# Fitting a minibinder to a KOW domain-containing protein

How does a small helical protein cover a surface that is both greasy and charged? The site on this target, a KOW domain-containing protein from Bacteroidota, mixes methionines, prolines and aromatic rings with several arginines. A partner has to bury the nonpolar groups while leaving each charge either water or a suitable neighbour.

Target sequence: MKKWYVAYVLSRHEKKTAERLTKMGIENFLPVQEEIRQWTHRRQKVTRVVIPMMIFVHATPQERAEVLTLSSVSRYMVLRGEHTPAVIPDLQMERFKFMLDYSEEAVEMCSTPLAPGEMVRVIKGPLAGMEGELVNVDGRSKVVVRLEMLGYAGVDMPVGFVEAVK

Starting minibinder, 81 residues: DENEEKVKKIANELKEYFEEEKEEGEVLHLKRTQAFFFWFYNLFEEMGSEGLARMFLDLILFLAKLIEEGEKLEEERRRRQ

Here is the predicted structure of the unmutated complex.
Amino acid sequence: MKKWYVAYVLSRHEKKTAERLTKMGIENFLPVQEEIRQWTHRRQKVTRVVIPMMIFVHATPQERAEVLTLSSVSRYMVLRGEHTPAVIPDLQMERFKFMLDYSEEAVEMCSTPLAPGEMVRVIKGPLAGMEGELVNVDGRSKVVVRLEMLGYAGVDMPVGFVEAVK
Amino acid sequence: DENEEKVKKIANELKEYFEEEKEEGEVLHLKRTQAFFFWFYNLFEEMGSEGLARMFLDLILFLAKLIEEGEKLEEERRRRQ
Repeated sequence: MKKWYVAYVLSRHEKKTAERLTKMGIENFLPVQEEIRQWTHRRQKVTRVVIPMMIFVHATPQERAEVLTLSSVSRYMVLRGEHTPAVIPDLQMERFKFMLDYSEEAVEMCSTPLAPGEMVRVIKGPLAGMEGELVNVDGRSKVVVRLEMLGYAGVDMPVGFVEAVK
Repeated sequence: DENEEKVKKIANELKEYFEEEKEEGEVLHLKRTQAFFFWFYNLFEEMGSEGLARMFLDLILFLAKLIEEGEKLEEERRRRQ
């Protein structure tokens, strides 16, 4: 049975590692986005890794062990106090992949403190299942995660897309 | 606790990566990466992994500083033009 894991890989070796895994028949996901970079006298279109030093692998226990045979792979992401790799739920992987299509609009950072709002759960759209506070900022409803040191991170959310959480 | 030391090492390597990339990349890319670090943070908070959640929070805060610096540089370029 395949499960999703996160493998740490050498910096700037992510794409080569993904190619190698695919040739080994091991399902993997490396998020990339296109970007235009200005080098000295030219503009160049590049494919940039969104999250460096990490690759998602969808693997059986046997395949999971095979991934570690690659010299570019150091270890799996492991929860504190455990020695087995953390398993990413399939629903969360779906959310992650969906965020790549909406990444420019998915999170707005705001350092301005907001009053606590009603706890809600998103019931529709690409972030369904996300929980947070429903607040009003500049006449727009947002679902936010409050961070004591950063303020909040939020996404615009139609009121009909959320429901109250007790 | 061996996992905690490994997590700190990975976080430091990522910070070094972003210091190098801020000179080459656009602020938008840093914001996109930060958004996915928020996804990781929320995931590991839900899973009860204080260590991994803390690593991603540390990275989110680090990127916030780099984004602020990058936005100031972009503003300065606009004023000169």

All structures and binding effects here are computed, not measured. The variants form a ranked series in which each round is compared with the parent sequence, the best design up to that point.

## The helices and their nonpolar faces

Round 1 makes the binder replacements E4→D, L43→H and F56→I, and predicted affinity falls sharply. In the parent sequence, E4 on helix 1 pairs with target R80, L43 on helix 2 rests against target I88 and Q92, and F56 on helix 3 covers target M54 and M77. The variant cannot be placed reliably. Lost nonpolar contact is a plausible cause, though the three effects are inseparable.

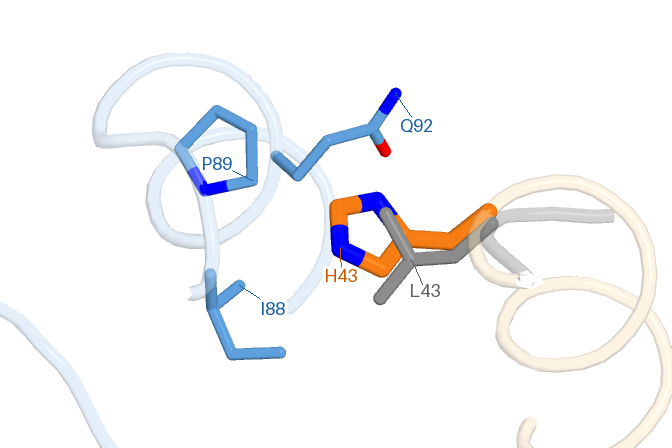
L43→H overlaid on the parent's pose near target I88, P89 and Q92, with the old side chain gray, the new one orange and target residues blue. These views use one predicted model apiece and draw its polar contacts as dashes; the text follows the consensus of the predictions, so the two can differ.

Round 2 puts Y17→W, F18→V and E21→L into helix 1. Computed binding goes far down. Both original rings lie against target P52, while E21 forms salt bridges with target R12, R37 and R48. Leucine cannot balance those charges, which may help explain why no convincing complex emerges.

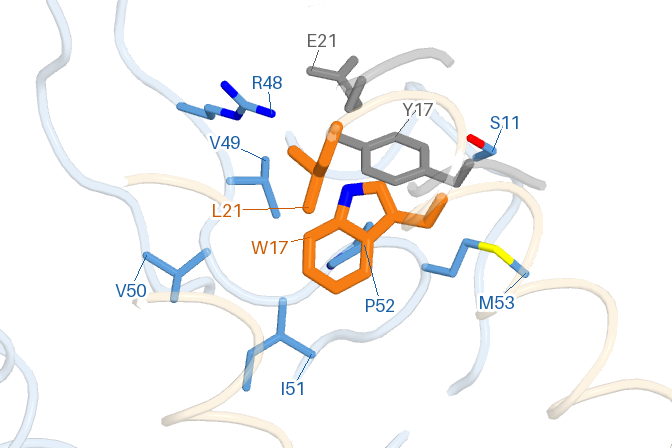
Y17→W and E21→L overlaid on the parent's pose near target R48, P52 and M53.

In round 3, M47→V alone is predicted to impair binding severely. This helix 2 methionine reaches target L79, and with valine the binder's placement becomes uncertain. Valine is shorter and less comfortable in a helix, so either reach or local structure could be responsible.

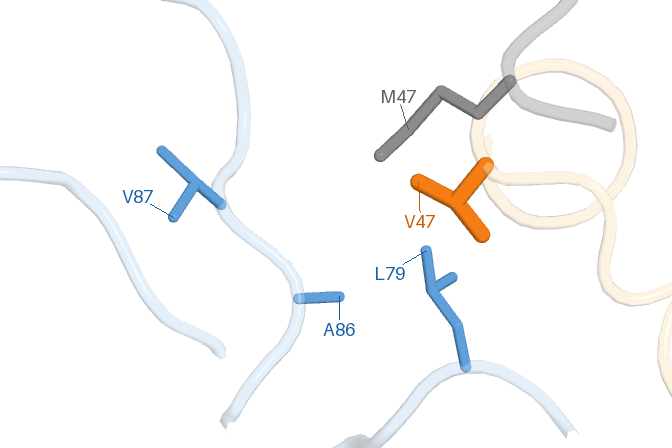
M47→V overlaid on the parent's pose beside target L79, A86 and V87.

With F40→L in round 4, predicted affinity decreases. The helix 2 phenylalanine nestles among target I51, M54 and F56, whereas leucine only grazes I51. Being hydrophobic is apparently insufficient here without the ring's size and shape.

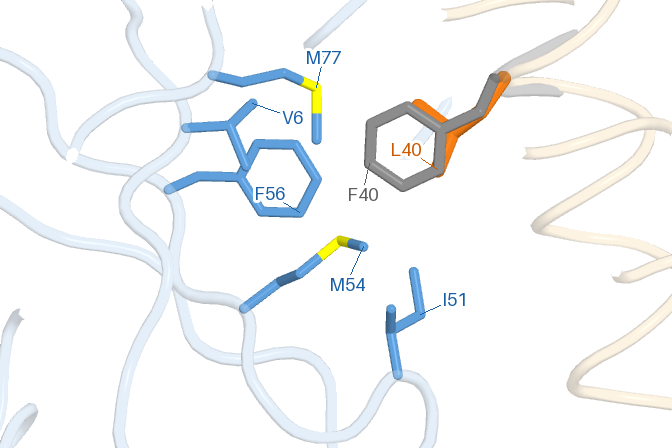
F40→L among target V6, I51, M54, F56 and M77.

Round 5 pairs I10→F with Y17→E on helix 1 and is predicted to destabilize the complex greatly. I10 normally meets target Y8, and Y17 lies along target R12 and P52. The variant has no dependable pose, so crowding at position 10 and lost ring contact at 17 remain only possibilities.

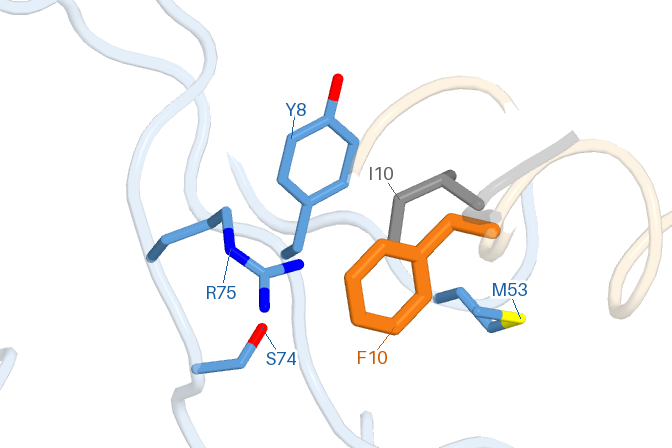
I10→F overlaid on the parent's pose near target Y8, M53 and R75.

Round 6 combines F18→V, F40→M and E46→M, and computed binding drops steeply. The original residues touch target P52, fill the patch around target M54 and hydrogen-bond to target Q92, respectively. The new contacts are unresolved. Losing the F40 ring may contribute, as round 4 suggests.

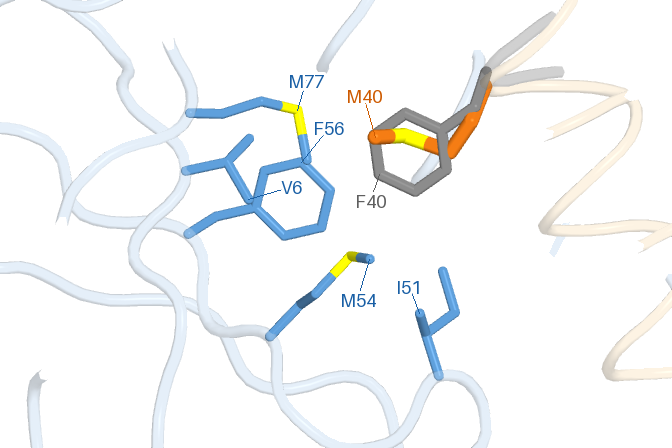
F40→M overlaid on the parent's pose among target I51, M54 and F56.

The replacements in round 7 are H29→R and F37→L, both on helix 2. Predicted affinity decreases markedly. H29 leans on target R48 and hydrogen-bonds to it, while F37 just brushes target I51. An arginine beside R48 could be repelled, although the modelled arrangement is too uncertain to confirm this.

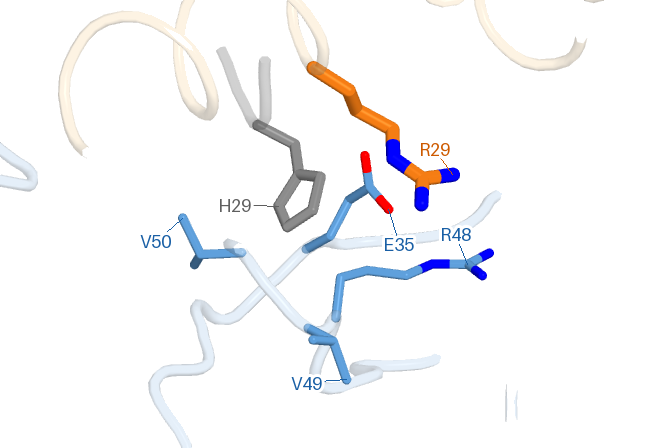
H29→R near target E35, R48, V49 and V50.

Round 8 introduces L14→Q, E21→D and L52→M, which together are predicted to impair binding heavily. L14 sits against target P52 and M53, L52 against target M77 and L79, and E21 among the target's arginines. No trustworthy pose results, perhaps because a polar amide meets a greasy patch or the shorter acid reaches less well. The starting design is still the parent sequence.

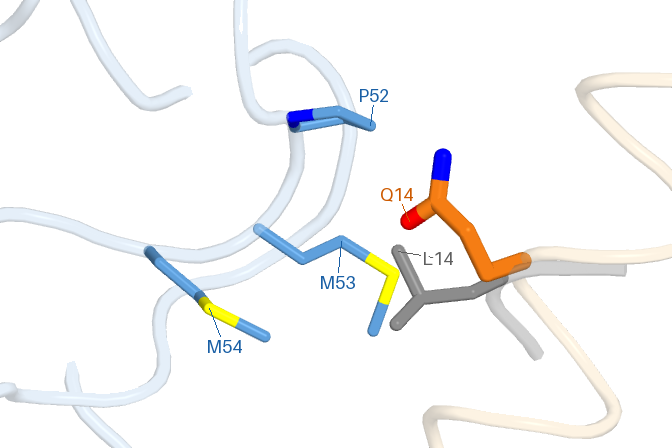
L14→Q overlaid on the parent's pose beside target P52, M53 and M54.

## The middle of helix 2 and the ends of helix 1

Round 9 tests F36→A, and predicted affinity rises. The phenylalanine contacts target V50, I51, F96, M99, L100 and S103; alanine keeps only I51 and F96. Meanwhile, binder F40 gains contact with target V6. One reading is that the bulky ring props helix 2 away from its best fit. A36 joins the parent sequence.

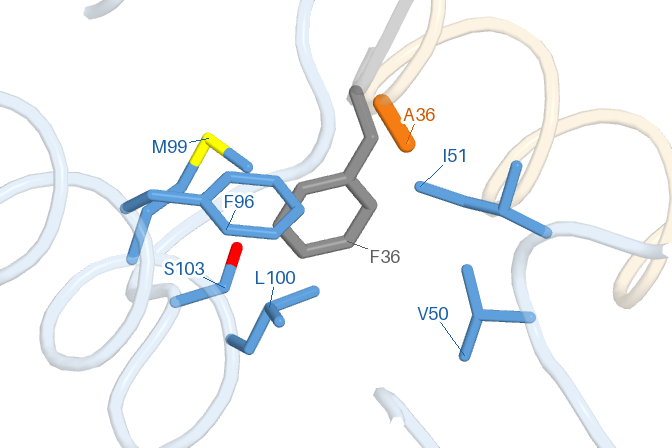
F36→A with target I51, F96, M99 and neighbouring residues.

In round 10, N3→Q, N12→E and E24→K on helix 1 are predicted to improve binding, and all are carried forward. The contacts do not explain why. N3 touches target V78 and hydrogen-bonds to the backbone of target L79 and E82, whereas Q3 merely skims target R75 and V78. Position 12 has no lasting partner either way, and K24 brings a positive charge near target R12.

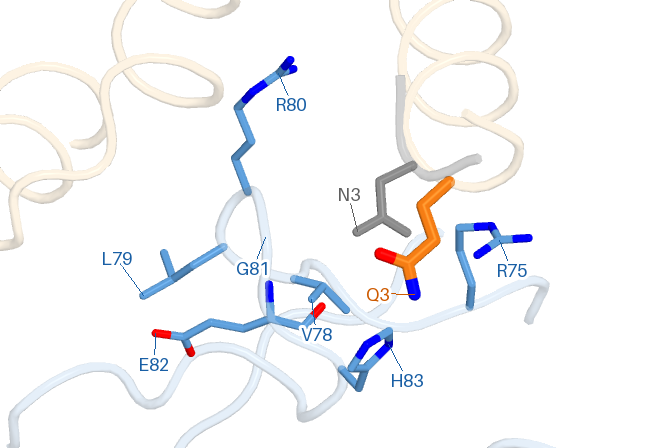
N3→Q near target R75, V78, L79 and E82.

Round 11 alters helix 2 with H29→Q, A35→F and F38→Q. Computed binding is essentially unchanged, so the parent sequence stays. Q29 retains contact with target R48 and adds a hydrogen bond to the backbone of target V49. Positions 35 and 38, previously marginal, now engage: F35 meets target M99, S103 and P158, while Q38 meets target P126 and bonds to the backbone of target D156. The pose also shifts, perhaps exchanging one fit for an equivalent one.

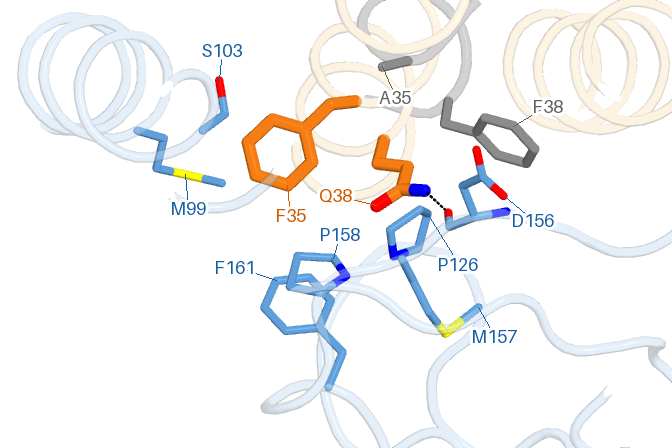
F38→Q and A35→F with target M99, S103, P126, D156 and P158.

Round 12 brings E20→W, F38→M and L43→N, and predicted affinity falls a long way. In the parent sequence, E20 pairs with target R12, F38 lightly touches target L150, and L43 lies against target I88 and Q92. The variant finds no clear docking arrangement. As in round 1, a polar residue at 43 accompanies a large loss, but removing the acid at 20 could matter too.

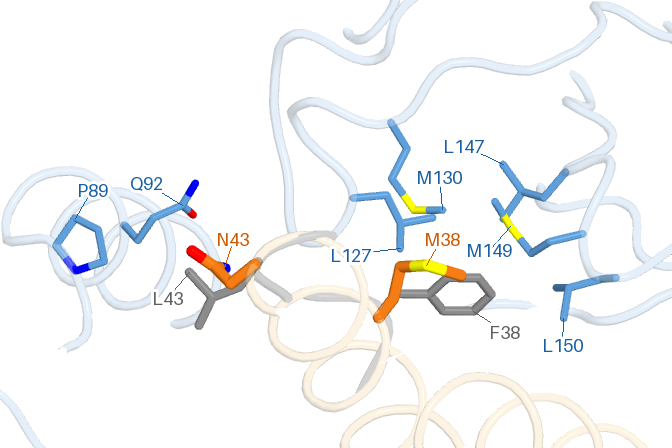
F38→M and L43→N overlaid on the parent's pose near target P89, Q92, L127 and L150.

## The charged rim and the patches beside it

Round 13 makes V7→D and L14→F on helix 1, a pair predicted to stabilize the complex. V7 has no consistent partner, but D7 forms salt bridges with target R75 and R80, while binder E4 gives up its own bridge to R80. F14 keeps leucine's contacts with target P52 and M53 and extends to M54. Better charge pairing and fuller packing could each contribute, and both replacements enter the parent sequence.

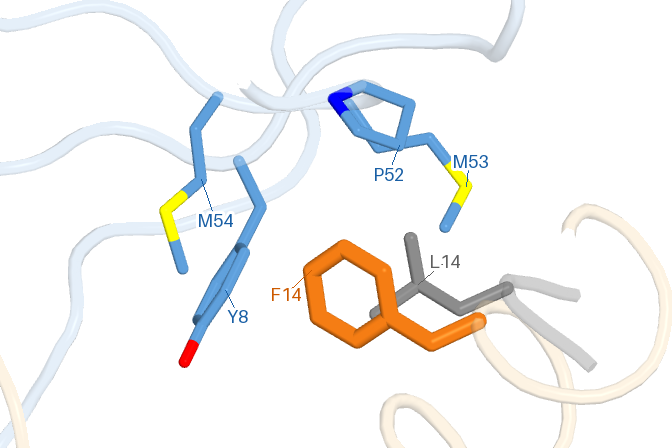
L14→F beside target Y8, P52, M53 and M54.

With F18→V, E26→I and G51→D in round 14, computed binding goes down sharply. V18 loses the ring's contact with target P52. In the binder's loop, I26 escapes the like charge of target E35 but forfeits salt bridges to target R37 and R48. A new bridge from D51 on helix 3 to target R80 apparently cannot compensate.

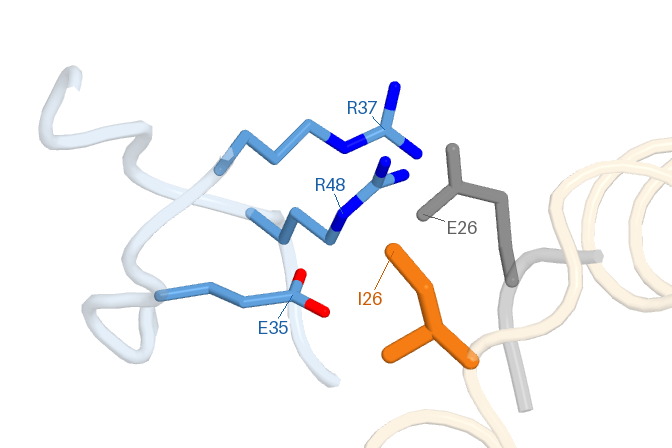
E26→I with target E35, R37 and R48.

Round 15 tries K31→G, F38→I and E71→Y, and predicted affinity decreases. The replacements at 31 and 71 remove like-charge encounters with target K142 and D156. However, I38 touches target M130 instead of P126, L127 and V155, where the ring sits in the current parent sequence, and binder D7 loses its bridge to target R80. Those losses, or glycine loosening helix 2, may outweigh the electrostatic relief.

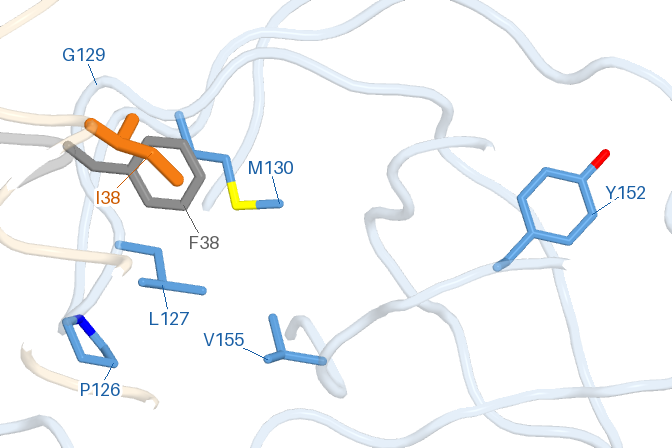
F38→I among target P126, L127, M130 and V155.

## The whole interface

The best design comes from round 13 and carries N3→Q, V7→D, N12→E, L14→F, E24→K and F36→A. Its interface is modelled with confidence, and its predicted binding is far better than that of the start.

Final sequence: DEQEEKDKKIAEEFKEYFEEEKEKGEVLHLKRTQAAFFWFYNLFEEMGSEGLARMFLDLILFLAKLIEEGEKLEEERRRRQ

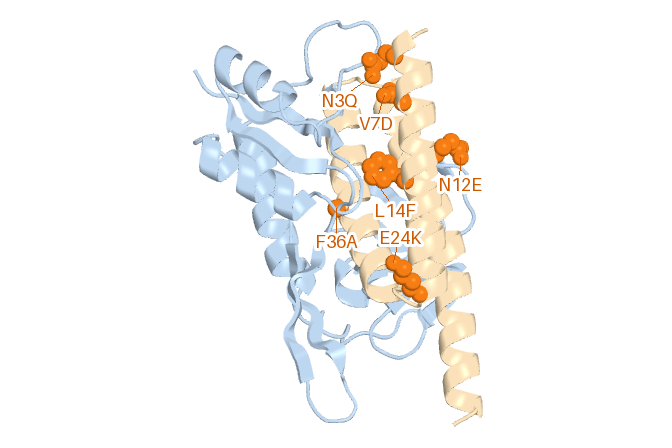
The final complex, with the target pale blue, the binder pale orange and side chains that differ from the start as orange spheres.

The predictions favor a nonpolar centre with carefully sized side chains. Single replacements give the clearest evidence: phenylalanine over leucine at binder position 40, alanine over phenylalanine at 36, and methionine over valine at 47, although M47 makes no steady contact in the final model. Binder W39, L43, F44, L52 and F56 complete this face, while the rings of F14, Y17 and F18 gather around target P52.

At the rim, the predictions favor acids facing the target's arginines: binder D7 for R75 and R80, and binder E20, E21 and E26 for the R12, R37 and R48 cluster. Variants that remove acids from that cluster, shrink F18 to valine or make L43 polar all have much weaker predicted binding. Those replacements occur only in combinations, so their individual costs are uncertain, but they are sensible ones to avoid.